The starting design is an antibody Fv directed at the molybdopterin synthase sulfur carrier subunit from Cerasicoccus.

Target: MKSVTMLYFAQLSAQAGCAEERWETDVSSLQELFAELKQQHTWTLSLNKVRFARNDAFCAADESFDDGDVLAIMPPMSGG

Starting design: VH: QVQLLESGAVLARPGTSVKISCKASGFLKKHFYIHWVKQRPGQGLEWIGGNDSRTNKIMYDPKFQGRVTITADTSTSTVFMELSSLRSEDTAVYYCARVILGIFMYWGQGTLVTVSS VL: DIQMTQSPSSLSASVGDRVTITCKASQDIRNALSWYQQKPEKAPKSLIYYADILEDGVPSRFSGSGSGTDYTLTISSLQPEDFATYYCLQSITFPPTFGGGTKVEIK

Predicted starting complex, target first:
């Protein structure tokens, strides 16, 4: 069981009803975590449309995370 | 609801110091990055200092060289900025802001510091 | 450090006008650009991040665009509550740097 701090942006924050929350989970990867959060918050964005950050650094969806991490999920960014 | 509450306005004499507080509430406290921004009357926003998340070191704009110190008390979710050797050009509003992925997401209400002889 | 050149420094416009504000970075910032609105005697407020993502609650008349070094904030139909000063900020490299601001005034 891990306890993480979740940060949400833009439509993800609006749909979750909060910009920040504590989340407890047993899953090991960010993509599995996204599936839990999407179900709970009824998010409409699919996995391939969001970006993840772990402890203030962007990261890949297949990465693992640790107890106590701060995890951010952002909607798609334009090319640049 | 996320809030940053700054300490009250200060009237100070040249050559003295001021210490401004910024208390965070309504959010969970890991990786708590506060930056400070100065705004002189009628002027733009000027970055003063904050945590560099790549190195986890507090960095300062060279213009404030040696006069600014940023410290934190994580037990109270409070960050402080101390500005020493005050000058008339230090008269400004000082904002704290919570920075997330380079975005200044949440701002304090600002602290007016007036330096007069 | 990356220099941000914001233009114009001020403009006068009427309610209903389309307003365009630009920021130019001294080097490629790869869309790590955010826009802030500041009303008199108030703290700045986040509007747009990463060039074109609107903050929750920001009206759809606001939009951001651009890439590389050239970025634009557009207000499609100016409203009375939009008279304010607007700032861009780059966050691709430390330290973060603000543009000089654009004051939008009633004509």
């Amino acid at each position: 069981m891990k306890s993480v701090t979740m940060l949400y942006f833009a439509q993800l924050s609006a749909q979750a009803g909060c910009a920040e929350e504590r989340w407890e989970t047993d899953v090991s990867s960010l993509q599995e975590l996204f599936a839990e959060l999407k179900q709970q918050h009824t998010w409409t964005l699919s996995l391939n449309k969001v970006r993840f950050a772990r402890n203030d650094a962007f990261c890949a969806a297949d990465e693992s995370f640790d107890d106590g991490d701060v995890l951010a999920i952002m909607p798609p960014m334009s090319g640049g | 609801q996320v809030q940053l509450l700054e300490s009250g306005a200060v009237l100070a004499r040249p050559g003295t110091s001021v210490k401004i507080s910024c208390k965070a509430s309504g959010f969970l406290k890991k990786h708590f990055y506060i930056h400070w921004v100065k705004q002189r009357p009628g002027q733009g926003l000027e970055w003063i200092g904050g945590n560099d998340s790549r190195t986890n070191k507090i960095m300062y704009d060279p213009k404030f060289q040696g006069r600014v110190t940023i410290t934190a008390d994580t037990s109270t979710s409070t960050v402080f900025m101390e500005l020493s050797s005050l000058r008339s050009e230090d008269t400004a509003v000082y904002y704290c802001a919570r920075v997330i992925l380079g975005i200044f997401m949440y701002w304090g209400q600002g602290t007016l510091v007036t330096v007069s002889s | 450090d990356i220099q941000m050149t914001q233009s114009p420094s001020s403009l006068s416009a009427s309610v209903g006008d389309r307003v365009t504000i630009t920021c130019k970075a001294s080097q490629d910032i790869r869309n790590a650009l955010s826009w802030y609105q500041q009303k008199p005697e108030k703290a700045p407020k986040s509007l747009i991040y990463y060039a074109d993502i609107l903050e929750d609650g920001v009206p759809s008349r606001f939009s951001g665009s651009g890439s590389g070094t050239d970025y634009t904030l557009t207000i499609s139909s100016l409203q009375p509550e939009d008279f304010a000063t607007y700032y861009c900020l780059q966050s691709i490299t430390f330290p973060p740097t603000f543009g000089g601001g654009t004051k939008v005034e009633i004509k």

Numbering is sequential along each chain. Binder residues are marked HC (heavy chain) or LC (light chain), and unmarked residues belong to the target. All structures and binding effects are predictions from modelled interfaces, not measurements.

CDR-H3 lays HC I100, HC L101 and HC M105 against the target's F9, while HC R98 forms a salt bridge with E20. CDR-H1 runs along the strand from E20 to R22, and HC Y33 and HC S53 meet D56 in a loop. In CDR-L2, LC Y50 covers F58, M74 and M77, and LC D52 hydrogen-bonds to S78.

## Mutant 1

Problem: Is predicted binding enhanced by HC R54Q + HC I58M?

Solution: Yes, enhanced, and this mutant becomes the incumbent, the design to beat. Neither CDR-H2 position touches the target steadily before or after, and LC D56 loses its contact with A14. The contacts do not explain the gain.

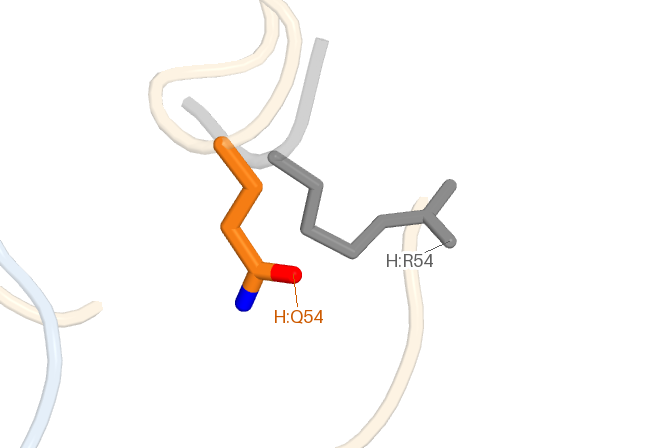
HC R54Q, with the old side chain gray and the new one orange; target residues, blue in these close-ups, are too distant to appear. Dashes in these pictures mark polar contacts in a single prediction; the discussion ignores those that don't recur across predictions.

## Mutant 2

Problem: Does HC H31T + HC R98V reduce predicted affinity?

Solution: Yes, it seems to decrease. In CDR-H1, HC H31 hydrogen-bonds to N55 and rests on V70, whereas threonine keeps neither contact. Valine cannot replace the salt bridge from HC R98 to E20. Leaving that acid without its partner is a plausible cost, though either change could be responsible.

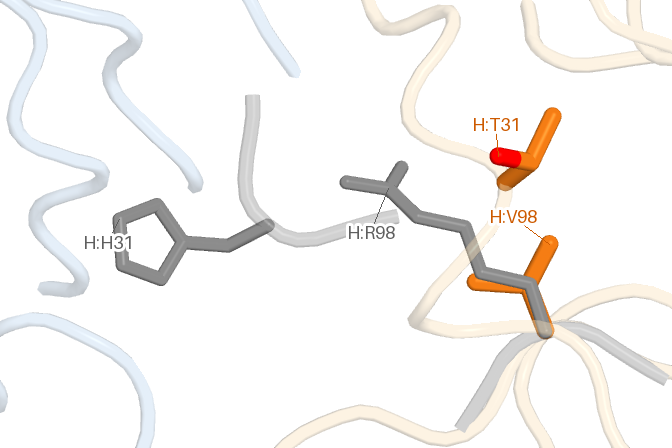
HC H31T + HC R98V, with the old binder laid onto the new pose and no target residue near enough to draw.

## Mutant 3

Problem: Would ordering HC I100L + HC I103L + LC Y50V give me a better predicted binder?

Solution: No, a far worse one, with no reliable placement on the target. In the incumbent, HC I100 sits against F9, HC I103 grazes F9 and M74, and LC Y50 spans F58, M74 and M77. All three changes are nonpolar, so shape and size may matter on this hydrophobic surface.

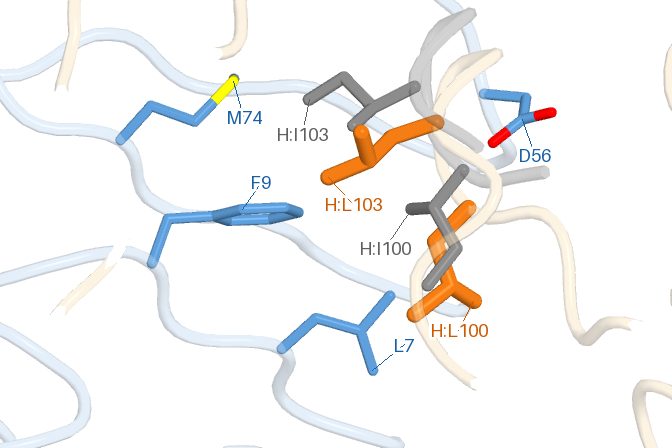
HC I100L + HC I103L beside target L7, F9, D56 and M74.

## Mutant 4

Problem: If we swap in HC R98N + HC L101E + LC I53V, does the modelled hold differ?

Solution: Yes, it weakens greatly, and the binder's position becomes uncertain. Asparagine removes the charge facing E20, and valine shortens a CDR-L2 side chain that touches P75 and M77. Glutamate puts an acid where HC L101 nestles among F9, A53, F58 and the already acidic D56. That looks costly, but the three effects cannot be separated.

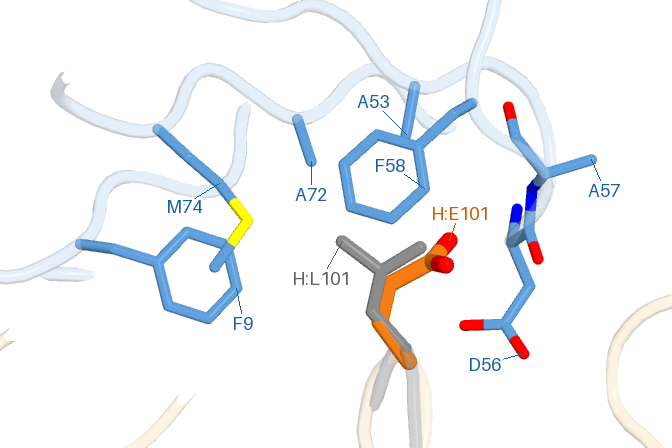
HC L101E laid onto the earlier pose, among target F9, A53, D56, A57, F58, A72 and M74.

## Mutant 5

Problem: Does HC Y106R + LC L54F enhance computed binding?

Solution: No, it is diminished. With old or new side chains, HC 106 only brushes A19 and LC 54 only brushes A10. Elsewhere, CDR-H3 gains contacts with L7 and F9, but HC L28 loses T5, E21 and its backbone hydrogen bond to E20. The cost may therefore be indirect.

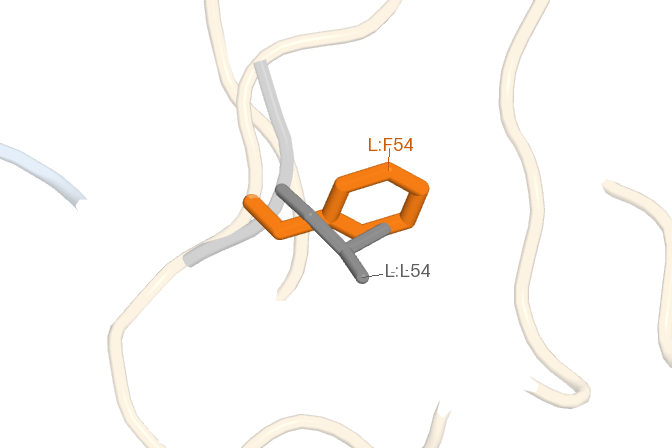
LC L54F, with no target residue close enough to show.

## Mutant 6

Problem: Does LC I53F lower the expected affinity?

Solution: Yes, it appears to fall. Phenylalanine keeps isoleucine's contacts with P75 and M77 and adds M74 and P76. However, HC I100 trades F9 for L7, and HC L28 loses E21 and its bond to E20. The bulky ring may shift the whole binder, enlarging one patch at another's expense.

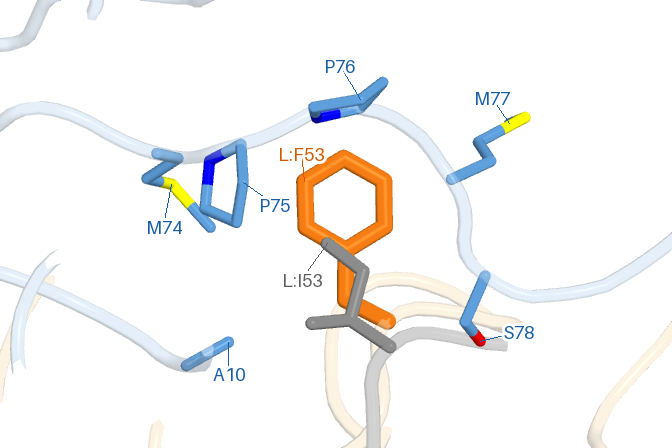
LC I53F beside target A10 and M74 through S78.

## Mutant 7

Problem: Would LC S91T + LC F94Y give me a better binder, as modelled?

Solution: No, an equivalent one, so the incumbent stays. Both CDR-L3 positions lack steady target contacts in either form. Elsewhere, HC Q54 bonds to the backbone of N55, HC I103 meets F9 and LC D56 regains A14, without evident benefit.

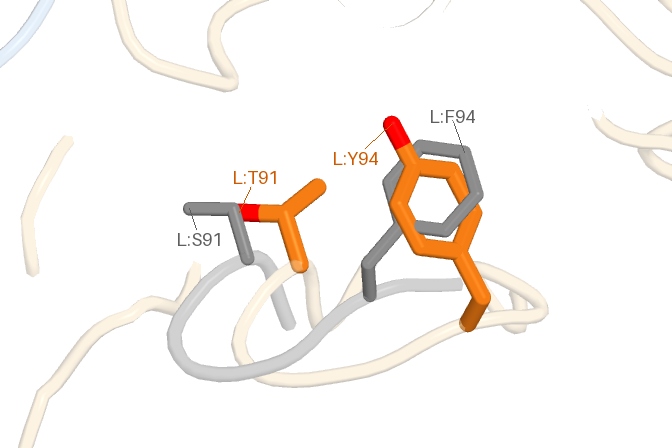
LC S91T + LC F94Y, with no target residue in drawing range.

## Mutant 8

Problem: With LC Y50I swapped in, is the binder predicted to hold on differently?

Solution: Yes, less well. Isoleucine retains M74 and M77 but misses F58, while HC L101 loses F9 and LC I53 loses M77. New contacts with A57 and M77 from other residues do not compensate. Tyrosine's broad ring probably suits this spot because it reaches F58 and both methionines at once.

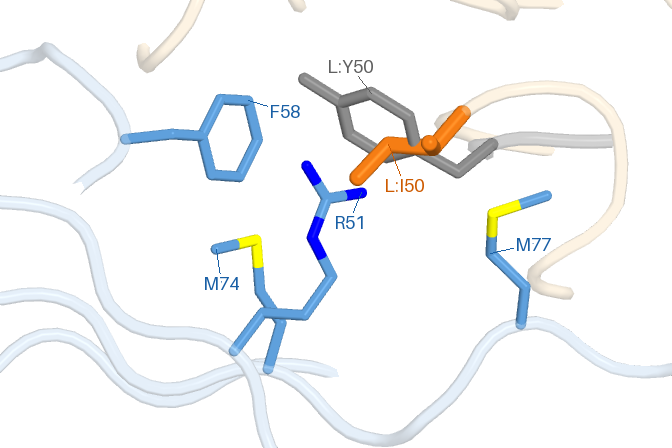
LC Y50I near target R51, F58, M74 and M77.

## Mutant 9

Problem: Is computed binding enhanced by HC K29A?

Solution: Yes, enhanced, and the change is carried forward. The CDR-H1 lysine has no steady partner, whereas alanine touches V70 as HC H31 lets go of it. HC I100 gains L7, LC I53 gains M74 and LC D56 gains A14, although HC L28 loses T5. Removing a long, charged side chain may help the loop settle.

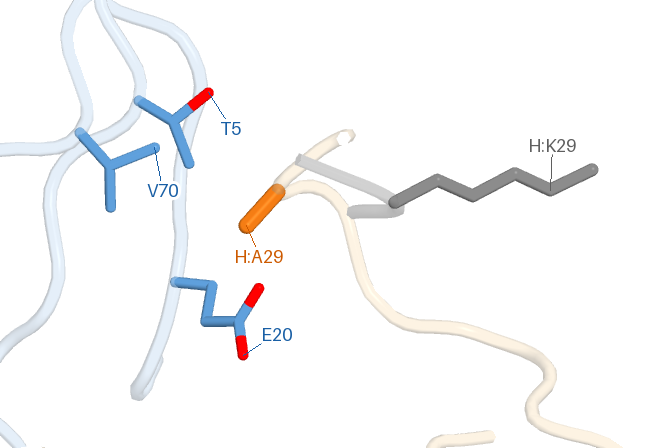
HC K29A near target T5, E20 and V70.

## Mutant 10

Problem: Does HC L28P + HC A29G + HC R98S reduce modelled affinity?

Solution: Yes, it seems to drop sharply. Proline still touches E20 but loses E21 and the backbone hydrogen bond, which it has no amide hydrogen to donate. Glycine gives up V70 and merely grazes T5, and serine drops the salt bridge. Losing both polar links to E20 is a likely cause, although contacts with D56, F9 and M74 also thin out.

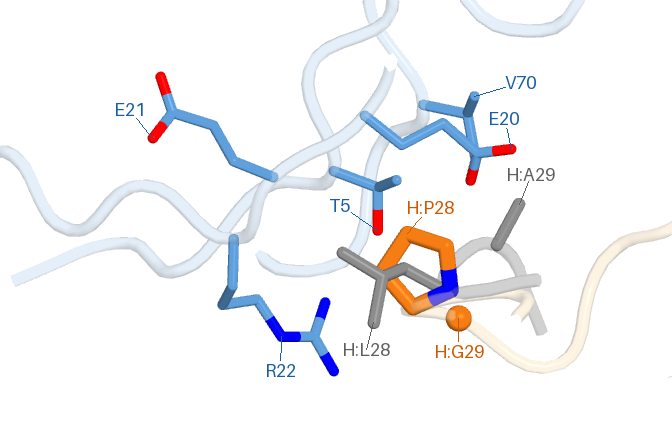
HC L28P + HC A29G near target T5, E20, E21, R22 and V70.

## Mutant 11

Problem: Would ordering HC L101I get me a better predicted binder?

Solution: No, a worse one. Isoleucine keeps F9, F58 and D56, including the backbone hydrogen bond, but exchanges A53 and A57 for M74, which LC I53 loses. The two isomers differ only in where they branch, suggesting that leucine's shape fits the space beside those alanines better.

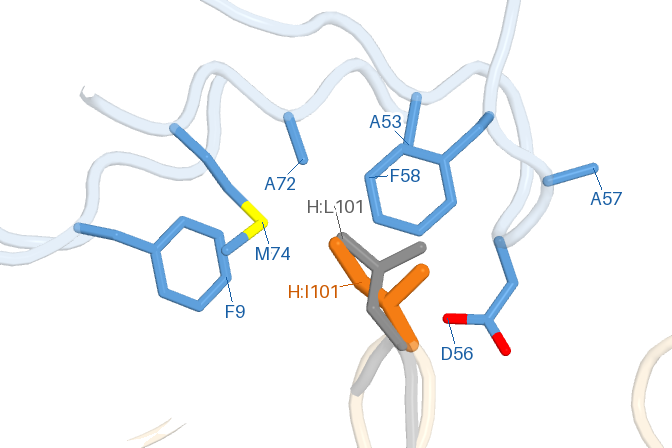
HC L101I among target F9, A53, D56, A57, F58, A72 and M74.

## Mutant 12

Problem: If we swap in HC L28V + HC H31K, does the computed hold differ?

Solution: Yes, it holds on better, giving a new incumbent. Valine preserves leucine's contacts with E20 and E21 and adds T5. HC A29 leaves V70 and forms another backbone hydrogen bond to E20. HC 31 has no steady contact as histidine or lysine. CDR-H1 may now align better with the strand, though neither change is tested alone.

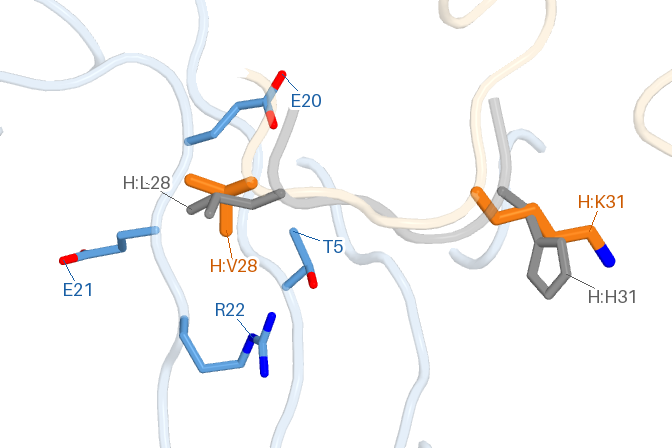
HC L28V + HC H31K near target T5, E20, E21 and R22.

## Mutant 13

Problem: Is predicted binding enhanced by HC G102K + LC N31I + LC I92Y?

Solution: Yes, enhanced, and all three changes are kept. In CDR-L1, isoleucine reaches M77 and G79, where asparagine has no lasting contact. HC 102 and LC 92 remain without steady partners, and HC I100 loses L7. Nonpolar cover for the methionine could explain the gain, but the other changes may contribute.

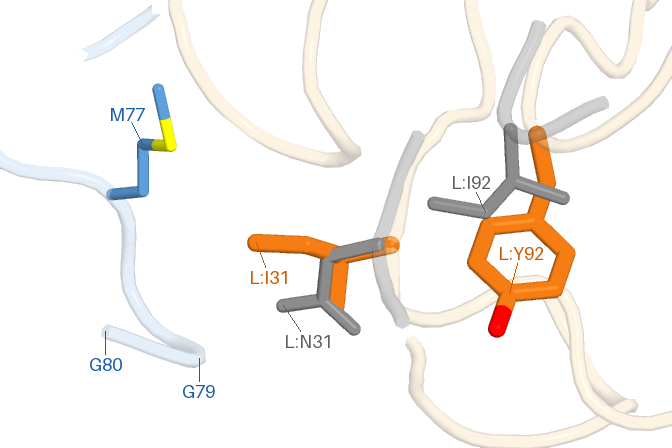
LC N31I + LC I92Y, with target M77, G79 and G80.

## Mutant 14

Problem: Does HC A29R reduce the expected affinity?

Solution: Yes, it seems to decrease greatly. Arginine reaches T5 and V70, but alanine's backbone hydrogen bond to E20 disappears and HC Y33 loses D56. Together with the earlier lysine, this suggests that a long, positive side chain here keeps CDR-H1 from seating well.

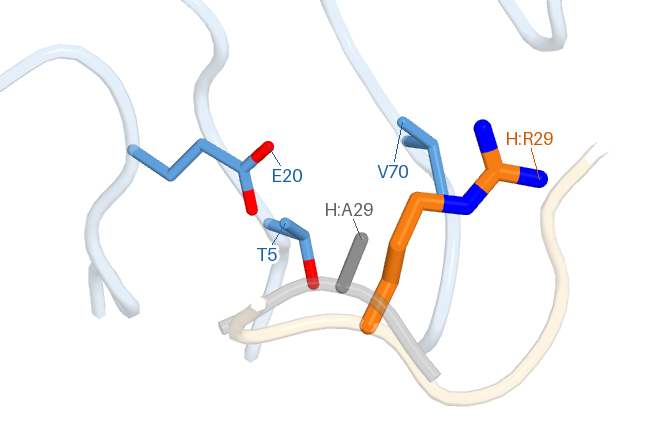
HC A29R beside target T5, E20 and V70.

## Mutant 15

Problem: Would adding LC S91T + LC F94Y to the present incumbent give me a better predicted binder?

Solution: No, again an equivalent one, and it is not kept. Neither position gains a steady contact. LC I31 loses G79 and LC D52 loses a hydrogen bond to S78, apparently at little cost.

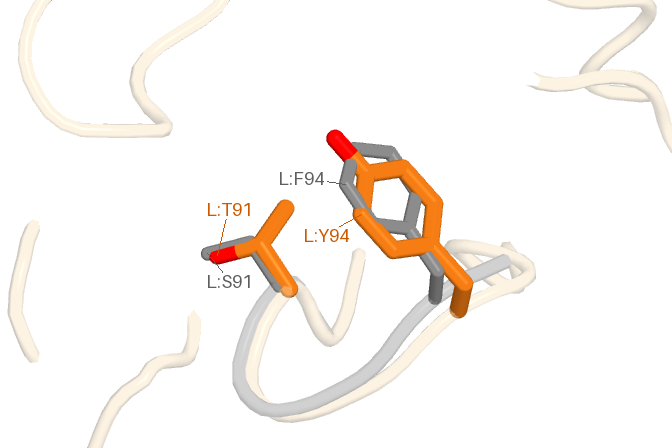
LC S91T + LC F94Y, with no target residue near enough to appear.

## What this target wants

The best design is mutant 13, predicted to bind far better than the start, with a confidently modelled interface. It carries HC L28V + HC K29A + HC H31K + HC R54Q + HC I58M + HC G102K + LC N31I + LC I92Y.

Final design: VH: QVQLLESGAVLARPGTSVKISCKASGFVAKKFYIHWVKQRPGQGLEWIGGNDSQTNKMMYDPKFQGRVTITADTSTSTVFMELSSLRSEDTAVYYCARVILKIFMYWGQGTLVTVSS VL: DIQMTQSPSSLSASVGDRVTITCKASQDIRIALSWYQQKPEKAPKSLIYYADILEDGVPSRFSGSGSGTDYTLTISSLQPEDFATYYCLQSYTFPPTFGGGTKVEIK

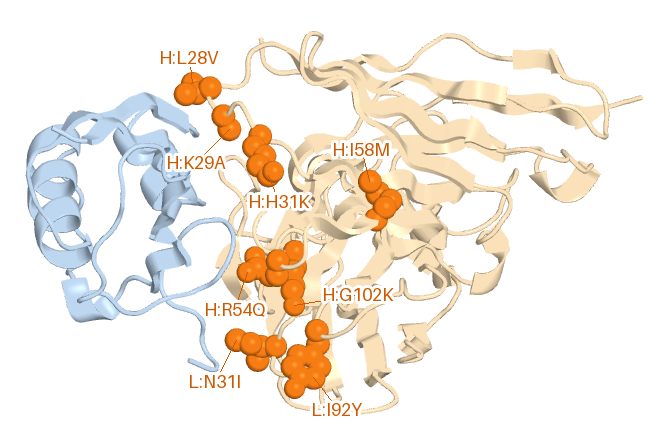
The final complex, with the target pale blue, the binder pale orange and the changed side chains as orange spheres.

The predictions favor closely fitted nonpolar side chains over F9, F58, M74 and M77: leucine at HC 101, tyrosine at LC 50 and isoleucine at LC 53. The isoleucines at HC 100, HC 103 and LC 31 join this patch, though their value is not isolated.

At E20, they favor backbone hydrogen bonds from compact HC V28 and HC A29, plus the HC R98 salt bridge. Every mutant lacking that arginine fares worse, always alongside other changes. HC Y33, HC S53 and HC Q54 supply polar side chains around N55 and D56.

The predictions argue against long, positive residues at HC 29, isoleucine at HC 101 or LC 50, and phenylalanine at LC 53. Proline at HC 28 and an acid at HC 101 are also suspect. Extra contacts seem worth having only when the binder stays seated on both E20 and the hydrophobic patch.